Q: The target is a bacterial addiction module toxin of the HicA family.

Target sequence: MPLSGKDMRKLFLEVGYEIDSGGGKGSHWKLKKSGCPTAIVPNHKTLKPGTEHSLKKLLKAAGGKTK

Starting nanobody: QVQLVETGGGLVQAGGSLRLSCAASGRSLSRFNVAWFRQAPGTEREFVALITVRGTIDYADSVKGRFVISRDNDKNMAYLQMNSLKSEDTAIYYCGAVGRARNVNLRDDDLYAYWGQGTQVTVSS

A model of the two together, with the target as the first chain:
């Protein structure tokens, strides 16, 4: 099942990323964690497969679980 | 990875008081912005009260002066003391939590990552 933007955001938040901007009518959330690359998560009900794949790779590198 | 459970809802006469509790487990609530939202049937979820990680407190205009939000980090609890209740306060009340966040509107329910199941508050006239 494809993840939503909020689902993906939650996975990043669980590994220590913090919201640096987003919400409201915005098109994405910008998430930051010291020592890790910035994560840009689209505010969509369903992430595009390429976007989901790229974010899962970043999440795994930052210590998150992608399953 | 925080689980939230609301308790304290019920039926109360107008003018009365209720205290809602939001119990957290899994992680310390001290690291979270905590907010109460409410939703009556047929309406959108509405902001009620917020206490930030740093202890800053914010209230919706409709409840200011009647409701008091607080937290007890030692017990991993947040509270909403509701006084002078009115029929328009009837709703399901939810606590929500999100970690540190910058450049956001903390009154926006879309921001909150963790939610309880809700507790019903019914105010009779």
């Amino acid at each position: 099942m494809p993840l939503s933007g909020k689902d993906m955001r939650k996975l990043f938040l669980e590994v220590g990323y913090e919201i640096d901007s987003g919400g409201g009518k915005g098109s994405h959330w910008k998430l930051k964690k010291s020592g890790c690359p910035t994560a840009i998560v689209p505010n969509h009900k369903t992430l595009k497969p390429g976007t989901e794949h790229s974010l899962k790779k970043l999440l795994k590198a930052a210590g998150g679980k992608t399953k | 990875q925080v689980q939230l459970v609301e308790t304290g809802g019920g039926l109360v006469q107008a003018g009365g008081s209720l205290r809602l509790s939001c119990a957290a487990s899994g992680r310390s609530l001290s690291r979270f912005n905590v907010a109460w939202f409410r939703q009556a049937p047929g309406t959108e979820r509405e902001f009620v009260a917020l206490i930030t990680v740093r202890g800053t407190i914010d209230y919706a205009d409709s409840v200011k002066g009647r409701f008091v939000i607080s937290r007890d980090n030692d017990k991993n609890m947040a509270y909403l003391q509701m006084n002078s209740l009115k029929s328009e306060d009837t709703a399901i009340y939810y606590c929500g939590a999100v970690g540190r966040a910058r450049n956001v509107n903390l009154r926006d329910d879309d921001l909150y990552a963790y939610w309880g199941q809700g507790t019903q508050v019914t105010v009779s006239s």

All structures and binding effects here are computational predictions, with no experimental measurements behind them.

In the first trial, will the target be bound less tightly after the binder change Asp108Gly?

A: Yes, less tightly, the prediction says. Asp108 sits in the binder's CDR3 loop (numbering is sequential along each chain) and hydrogen-bonds to the backbone of target Gly24. Glycine has no side chain to do so, and the variant cannot be placed reliably. The starting design remains the parent sequence, the best so far, on which each trial builds.

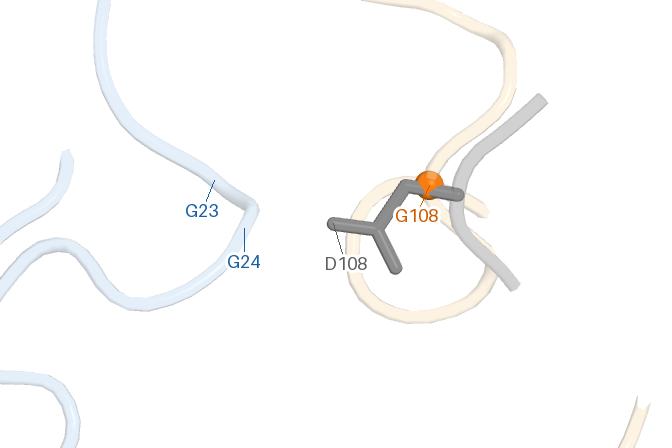
Asp108Gly near target Gly23 and Gly24, with the old side chain gray, the new residue orange and the target's residues blue. Throughout, dashed lines are the polar contacts of just the one model drawn; the description keeps to bonds found in a majority of the models.

Q: Does Tyr114His make the binder–target association less stable?

A: Yes, the modelled association becomes less stable. Tyr114, in CDR3, rests against target Lys10, while the histidine variant has no dependable pose. A smaller, more polar ring may cover lysine's hydrocarbon stem less well.

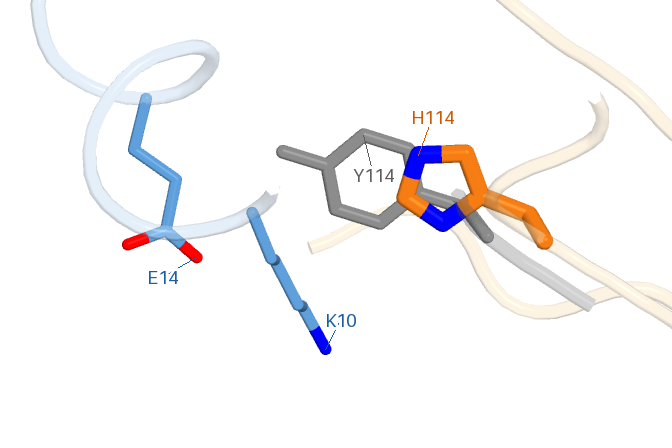
Tyr114His beside target Lys10 and Glu14.

Q: I'm curious whether Ile57Thr with Tyr114Trp leaves the target bound more firmly than the parent sequence does.

A: Yes, more firmly by prediction, and both changes are carried forward. Position 57, in CDR2, has no steady target contact with either side chain. Trp114 keeps the contact with target Lys10 and also reaches Leu13 on the same helix, while binder Arg100 gains a salt bridge to target Glu18. The larger ring plausibly covers more nonpolar surface, though neither change is tested alone.

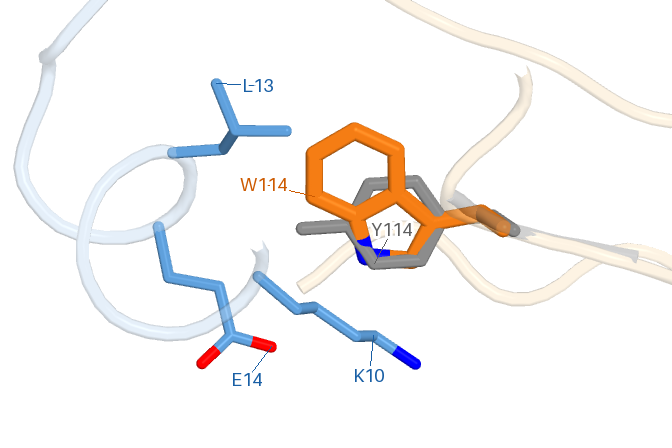
Tyr114Trp with target Lys10, Leu13 and Glu14.

Q: Does Arg54Gly strengthen binding to the target?

A: No, predicted binding stays about the same, so the parent sequence stands. This CDR2 position makes no lasting target contact before or after. Binder Arg100 loses its packing and salt bridge with target Glu18, which suggests that pairing is dispensable.

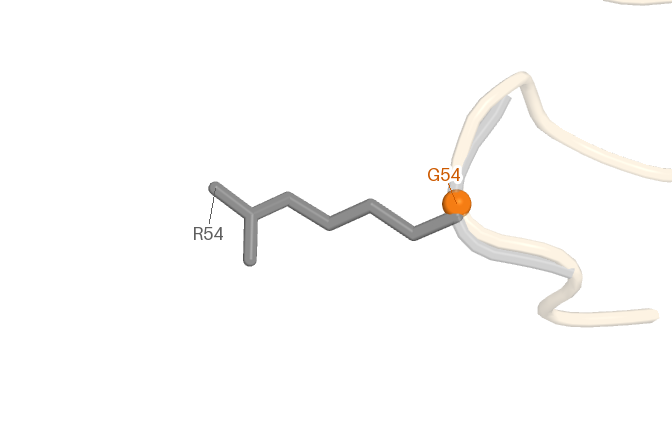
Arg54Gly, with no target residue close enough to be drawn.

Q: What is the net effect on binding when the parent sequence takes Val104Tyr?

A: A large net loss in computed binding. Val104, in CDR3, only grazes target Ile19 and Gly22, and the tyrosine variant finds no convincing placement. Such light contacts hardly explain the loss, but a bulky ring might crowd the interface or reshape the loop.

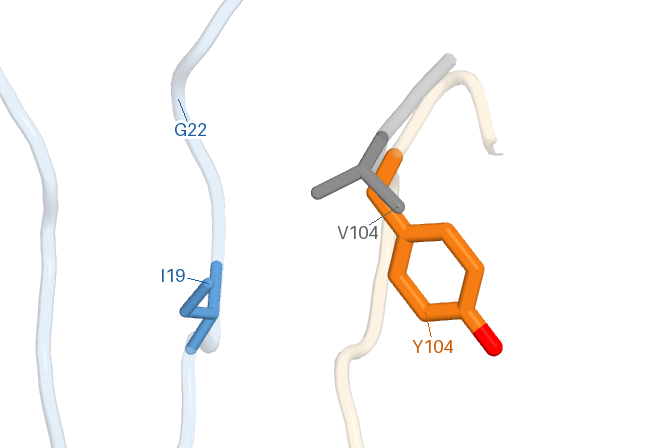
Val104Tyr near target Ile19 and Gly22.

Q: Would Asp108Glu tighten or loosen the grip on the target?

A: Loosen it greatly, according to the prediction. Asp108 now just brushes target Gly23 and Gly24, and glutamate holds no steady contact. Since the charge is unchanged, the extra length may be what fits poorly beside this target loop.

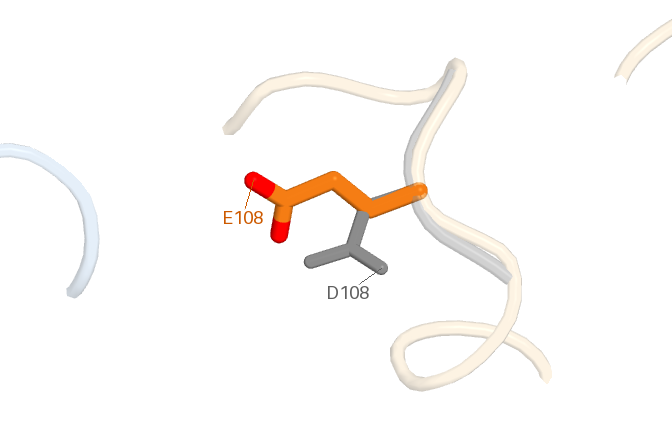
Asp108Glu, with the old binder laid onto the new pose and no target residue near enough to draw.

Q: Will the target be bound less tightly after Arg100Lys and Leu111His?

A: Yes, it is expected to be bound far less tightly. Both sit in CDR3. Lys100 still lies against target Glu18 but lacks the salt bridge. Leu111 uses its backbone to hydrogen-bond to target Arg9, whereas His111 instead leans on and hydrogen-bonds to target Trp29. That new bond may draw the loop out of position, although the two changes' effects cannot be separated here.

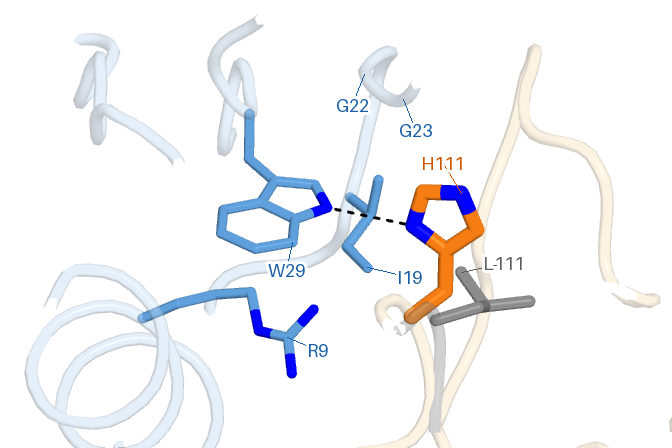
Leu111His among target Arg9, Ile19 and Trp29.

Q: Does combining Arg54Gly and Asp108Gly make the association less stable?

A: No, the predicted association becomes more stable, and both changes join the parent sequence. Neither glycine has a steady target contact. With the Asp108 side chain gone from the edge of target Gly23 and Gly24, binder Asp110 gains a hydrogen bond to the Gly24 backbone. Salt bridges are lost between binder Arg100 and target Glu18, and between binder Asp110 and target Lys6.

Arg54Gly alone is neutral, so Asp108Gly appears to help in this setting despite hurting the starting design. Perhaps glycine lets Asp110 settle against the target loop, but only with support from the other changes.

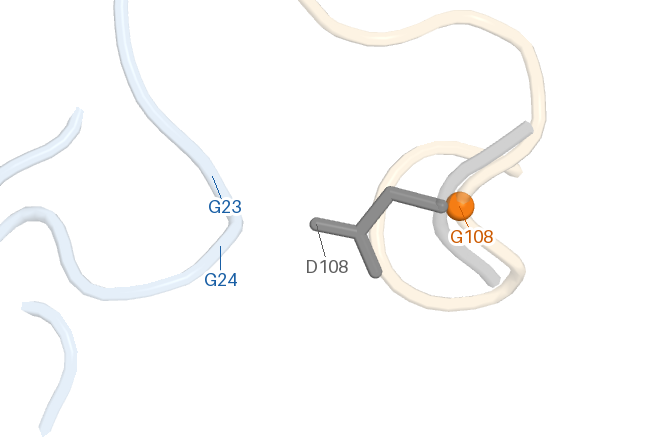
Asp108Gly beside target Gly23 and Gly24.

Q: Does Asn103Gln leave the target bound more firmly than the parent sequence does?

A: No, much less firmly in the model. Asn103, in CDR3, hydrogen-bonds to the backbone of target Asp20 and nestles against Ser21. Glutamine merely skims those residues and Gly22. Binder Asp110 also loses contact with target Trp29, and the backbones of binder Leu111 and Ala113 lose their bonds to target Arg9 and Lys10. One extra methylene seems to misplace the amide and disturb the rest of the loop.

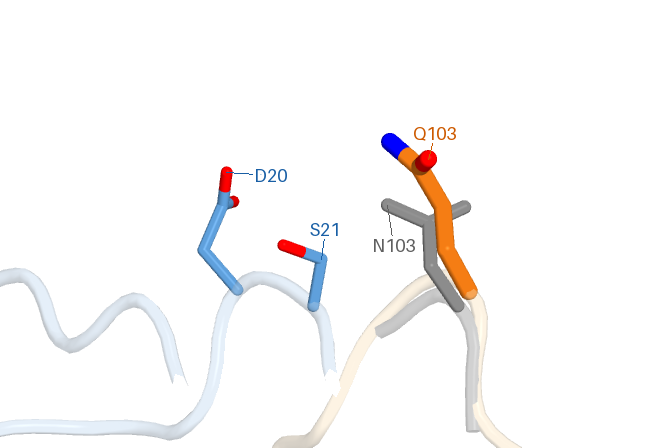
Asn103Gln with target Asp20 and Ser21.

Q: Do Val104Ile and Tyr112Gln together strengthen binding?

A: No, predicted binding gets far weaker. In the parent sequence's CDR3, Val104 sits against target Ser21 and Tyr112 lightly touches target Arg9. The variant has no trustworthy pose. Added bulk at 104 or the lost ring at 112 could upset the loop's shape, but neither is isolated.

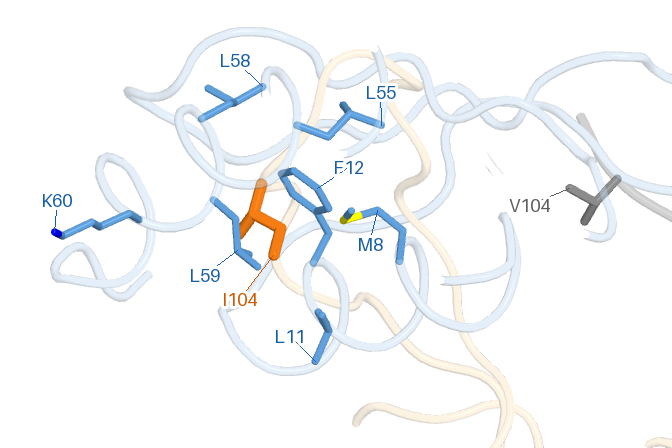
Val104Ile, with the variant laid onto the earlier design's pose and target residues including Met8, Leu11, Phe12 and Leu55.

Q: What is the net effect of altering the parent sequence with Arg102Met and Asp110Val?

A: A large net loss in predicted binding. Arg102, in CDR3, pairs backbone to backbone with target Ile19 and lies along target Asp20, forming a salt bridge. Asp110 bonds through its backbone to target Arg9, hydrogen-bonds to target Gly24 and rests on target Trp29. The variant cannot be positioned with confidence. Nonpolar side chains can supply neither the salt bridge nor side-chain hydrogen bonds, so either change could be responsible.

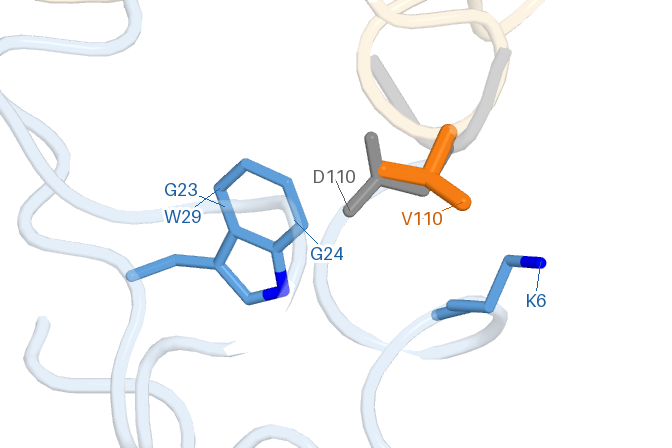
Asp110Val near target Lys6, Gly23, Gly24 and Trp29.

Q: Would Val104Asp with Asp110Ser tighten or loosen the grip?

A: Loosen it sharply, as modelled. Val104's contact with target Ser21 and Asp110's with target Arg9, Gly24 and Trp29 give way to an uncertain pose. A charge may be unwelcome at 104, and serine may be too short to replace aspartate at 110.

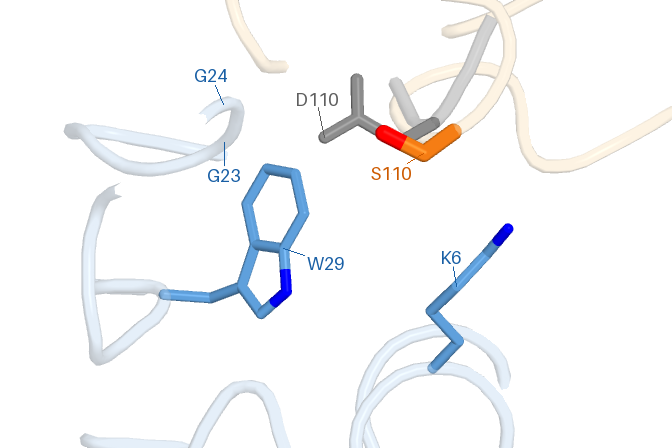
Asp110Ser, with the variant laid onto the earlier design's pose near target Lys6, Gly24 and Trp29.

Q: Will the target be bound less tightly after Arg100Ser?

A: Yes, less tightly by prediction. Arg100 now makes only glancing contact with target Glu18 and Ile19, while serine settles against Glu18, so the contacts do not explain the loss. A positive charge may help at a distance near the target's acidic Glu18 and Asp20.

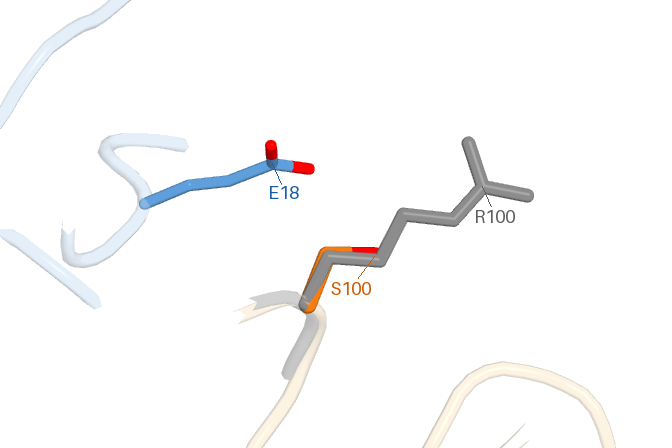
Arg100Ser beside target Glu18.

Q: Do Asp110Val and Ala113Leu make the association less stable?

A: Yes, the computed association becomes far less stable. Ala113, in CDR3, hydrogen-bonds through its backbone to target Lys10, and Asp110 links target Arg9, Gly24 and Trp29. No reliable arrangement emerges for the variant. Valine lacks the carboxylate and leucine might crowd the target helix, but Asp110Val is never tried alone, so its share is unknown.

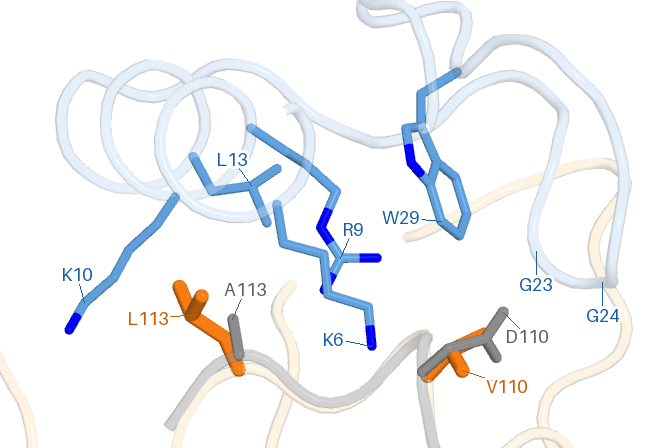
Asp110Val and Ala113Leu with target Arg9, Lys10, Leu13, Gly24 and Trp29.

Q: I wonder whether Arg100Lys with Asp110Glu leaves the target bound more firmly.

A: No, about as firmly in the prediction, and the parent sequence is kept. Lys100 rests against target Glu18, which arginine only brushes. Glu110 retains the contacts with target Arg9, Gly24 and Trp29 and adds Gly23. Preserving both charges may be what makes this tolerable. It also points to Leu111His as the likelier cause of the earlier loss involving Arg100Lys, though the parent sequence differs.

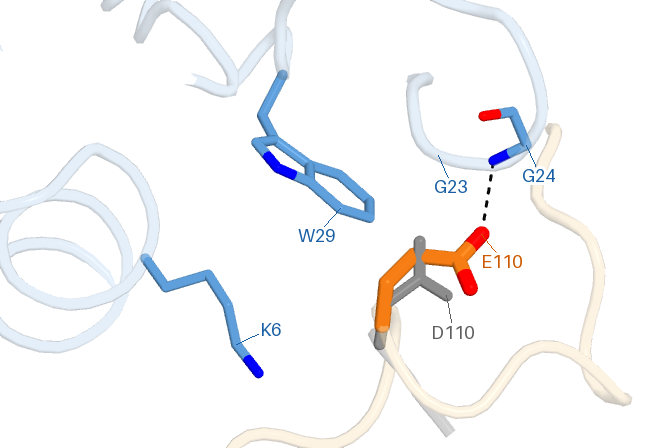
Asp110Glu among target Lys6, Gly23, Gly24 and Trp29.

Q: Does Val98Ile strengthen binding?

A: Yes, it strengthens predicted binding and enters the parent sequence. Val98, near the start of CDR3, scarcely reaches target Ile19, whereas isoleucine fits against it. The extra carbon probably fills a small gap between nonpolar side chains while keeping valine's branched shape.

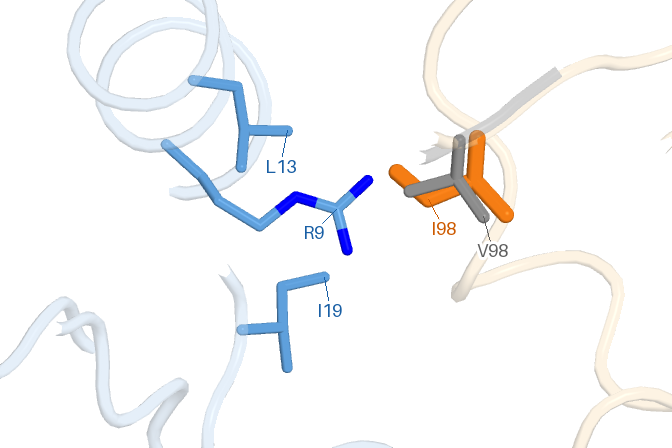
Val98Ile with target Arg9, Leu13 and Ile19.

Q: What is the net effect on binding of Asp110Tyr with Leu111Met?

A: A large net loss is predicted. Tyr110 keeps the backbone bond to target Arg9 and lies against Gly23, but gives up target Gly24 and Trp29. Met111 meets target Ile19, losing leucine's backbone bond to Arg9 and its contact with Trp29. Withdrawing both positions from that tryptophan, along with the lost hydrogen bonds, may account for the result.

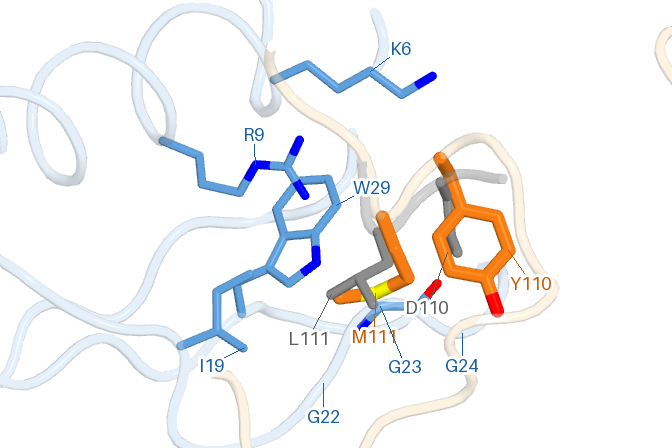
Asp110Tyr and Leu111Met near target Arg9, Ile19, Gly23, Gly24 and Trp29.

Q: Would Asn103Leu with Ala113Lys tighten or loosen the grip?

A: It is expected to loosen greatly. Asn103 bonds to the backbone of target Asp20 and touches Ser21, and Ala113's backbone bonds to target Lys10, but the variant has no credible pose. Leucine cannot make the amide's hydrogen bond, and lysine brings positive charge near target Arg9 and Lys10. Either could contribute.

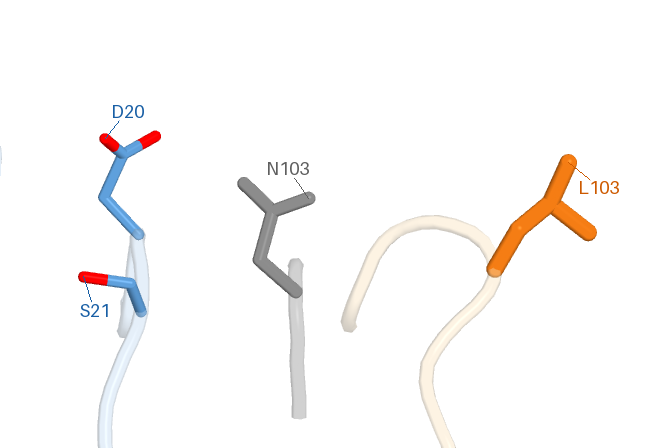
Asn103Leu, with the variant laid onto the earlier design's pose beside target Asp20 and Ser21.

Q: Which design is best overall?

A: The one carrying Arg54Gly, Ile57Thr, Val98Ile, Asp108Gly and Tyr114Trp. Its predicted binding is far better than the starting design's, and its interface is modelled with moderate confidence.

Final sequence: QVQLVETGGGLVQAGGSLRLSCAASGRSLSRFNVAWFRQAPGTEREFVALITVGGTTDYADSVKGRFVISRDNDKNMAYLQMNSLKSEDTAIYYCGAIGRARNVNLRGDDLYAWWGQGTQVTVSS

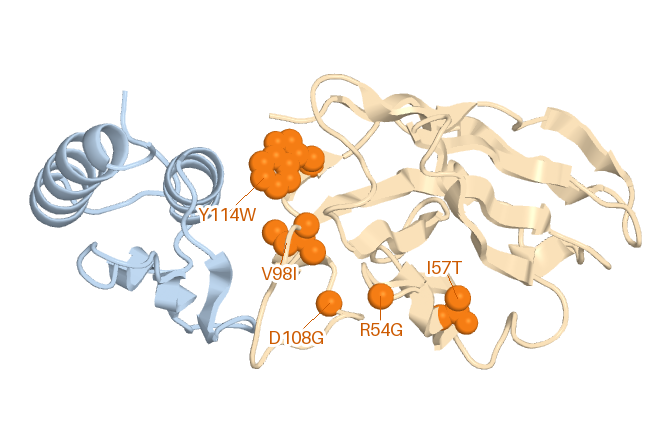
The whole final complex, with the target pale blue, the binder pale orange and side chains that differ from the start as orange spheres.

Q: What does this target want from a binder?

A: The predictions favor an interface carried almost entirely by CDR3. Along the target strand from Glu18 to Ser21, binder Ile98 and Ala101 give nonpolar cover to target Ile19. Binder Arg102 pairs with the backbones of target Ile19 and Ser21 and forms a salt bridge to Asp20, while binder Asn103 supplies a short amide. Position 100 seems to prefer a positive charge.

On the target helix, the predictions favor a large aromatic at binder position 114, covering target Lys10 and Leu13. The backbones of binder residues 110, 111 and 113 hold target Arg9 and Lys10, and framework Gln1 touches target Glu14. Near target Gly24 and Trp29, the favored binder residues are aspartate or glutamate at 110 and leucine at 111, with glycine at 108 helping only alongside other changes.

The predictions argue against glutamine at 103, tyrosine at 104, glutamate at 108, serine at 100 and histidine at 114. They also disfavor replacing Arg102 or Leu111, removing the acid at 110 or enlarging Ala113, though that evidence comes from paired changes. Every variant that replaces Val104 fares much worse, so even a lightly contacting residue can be worth keeping.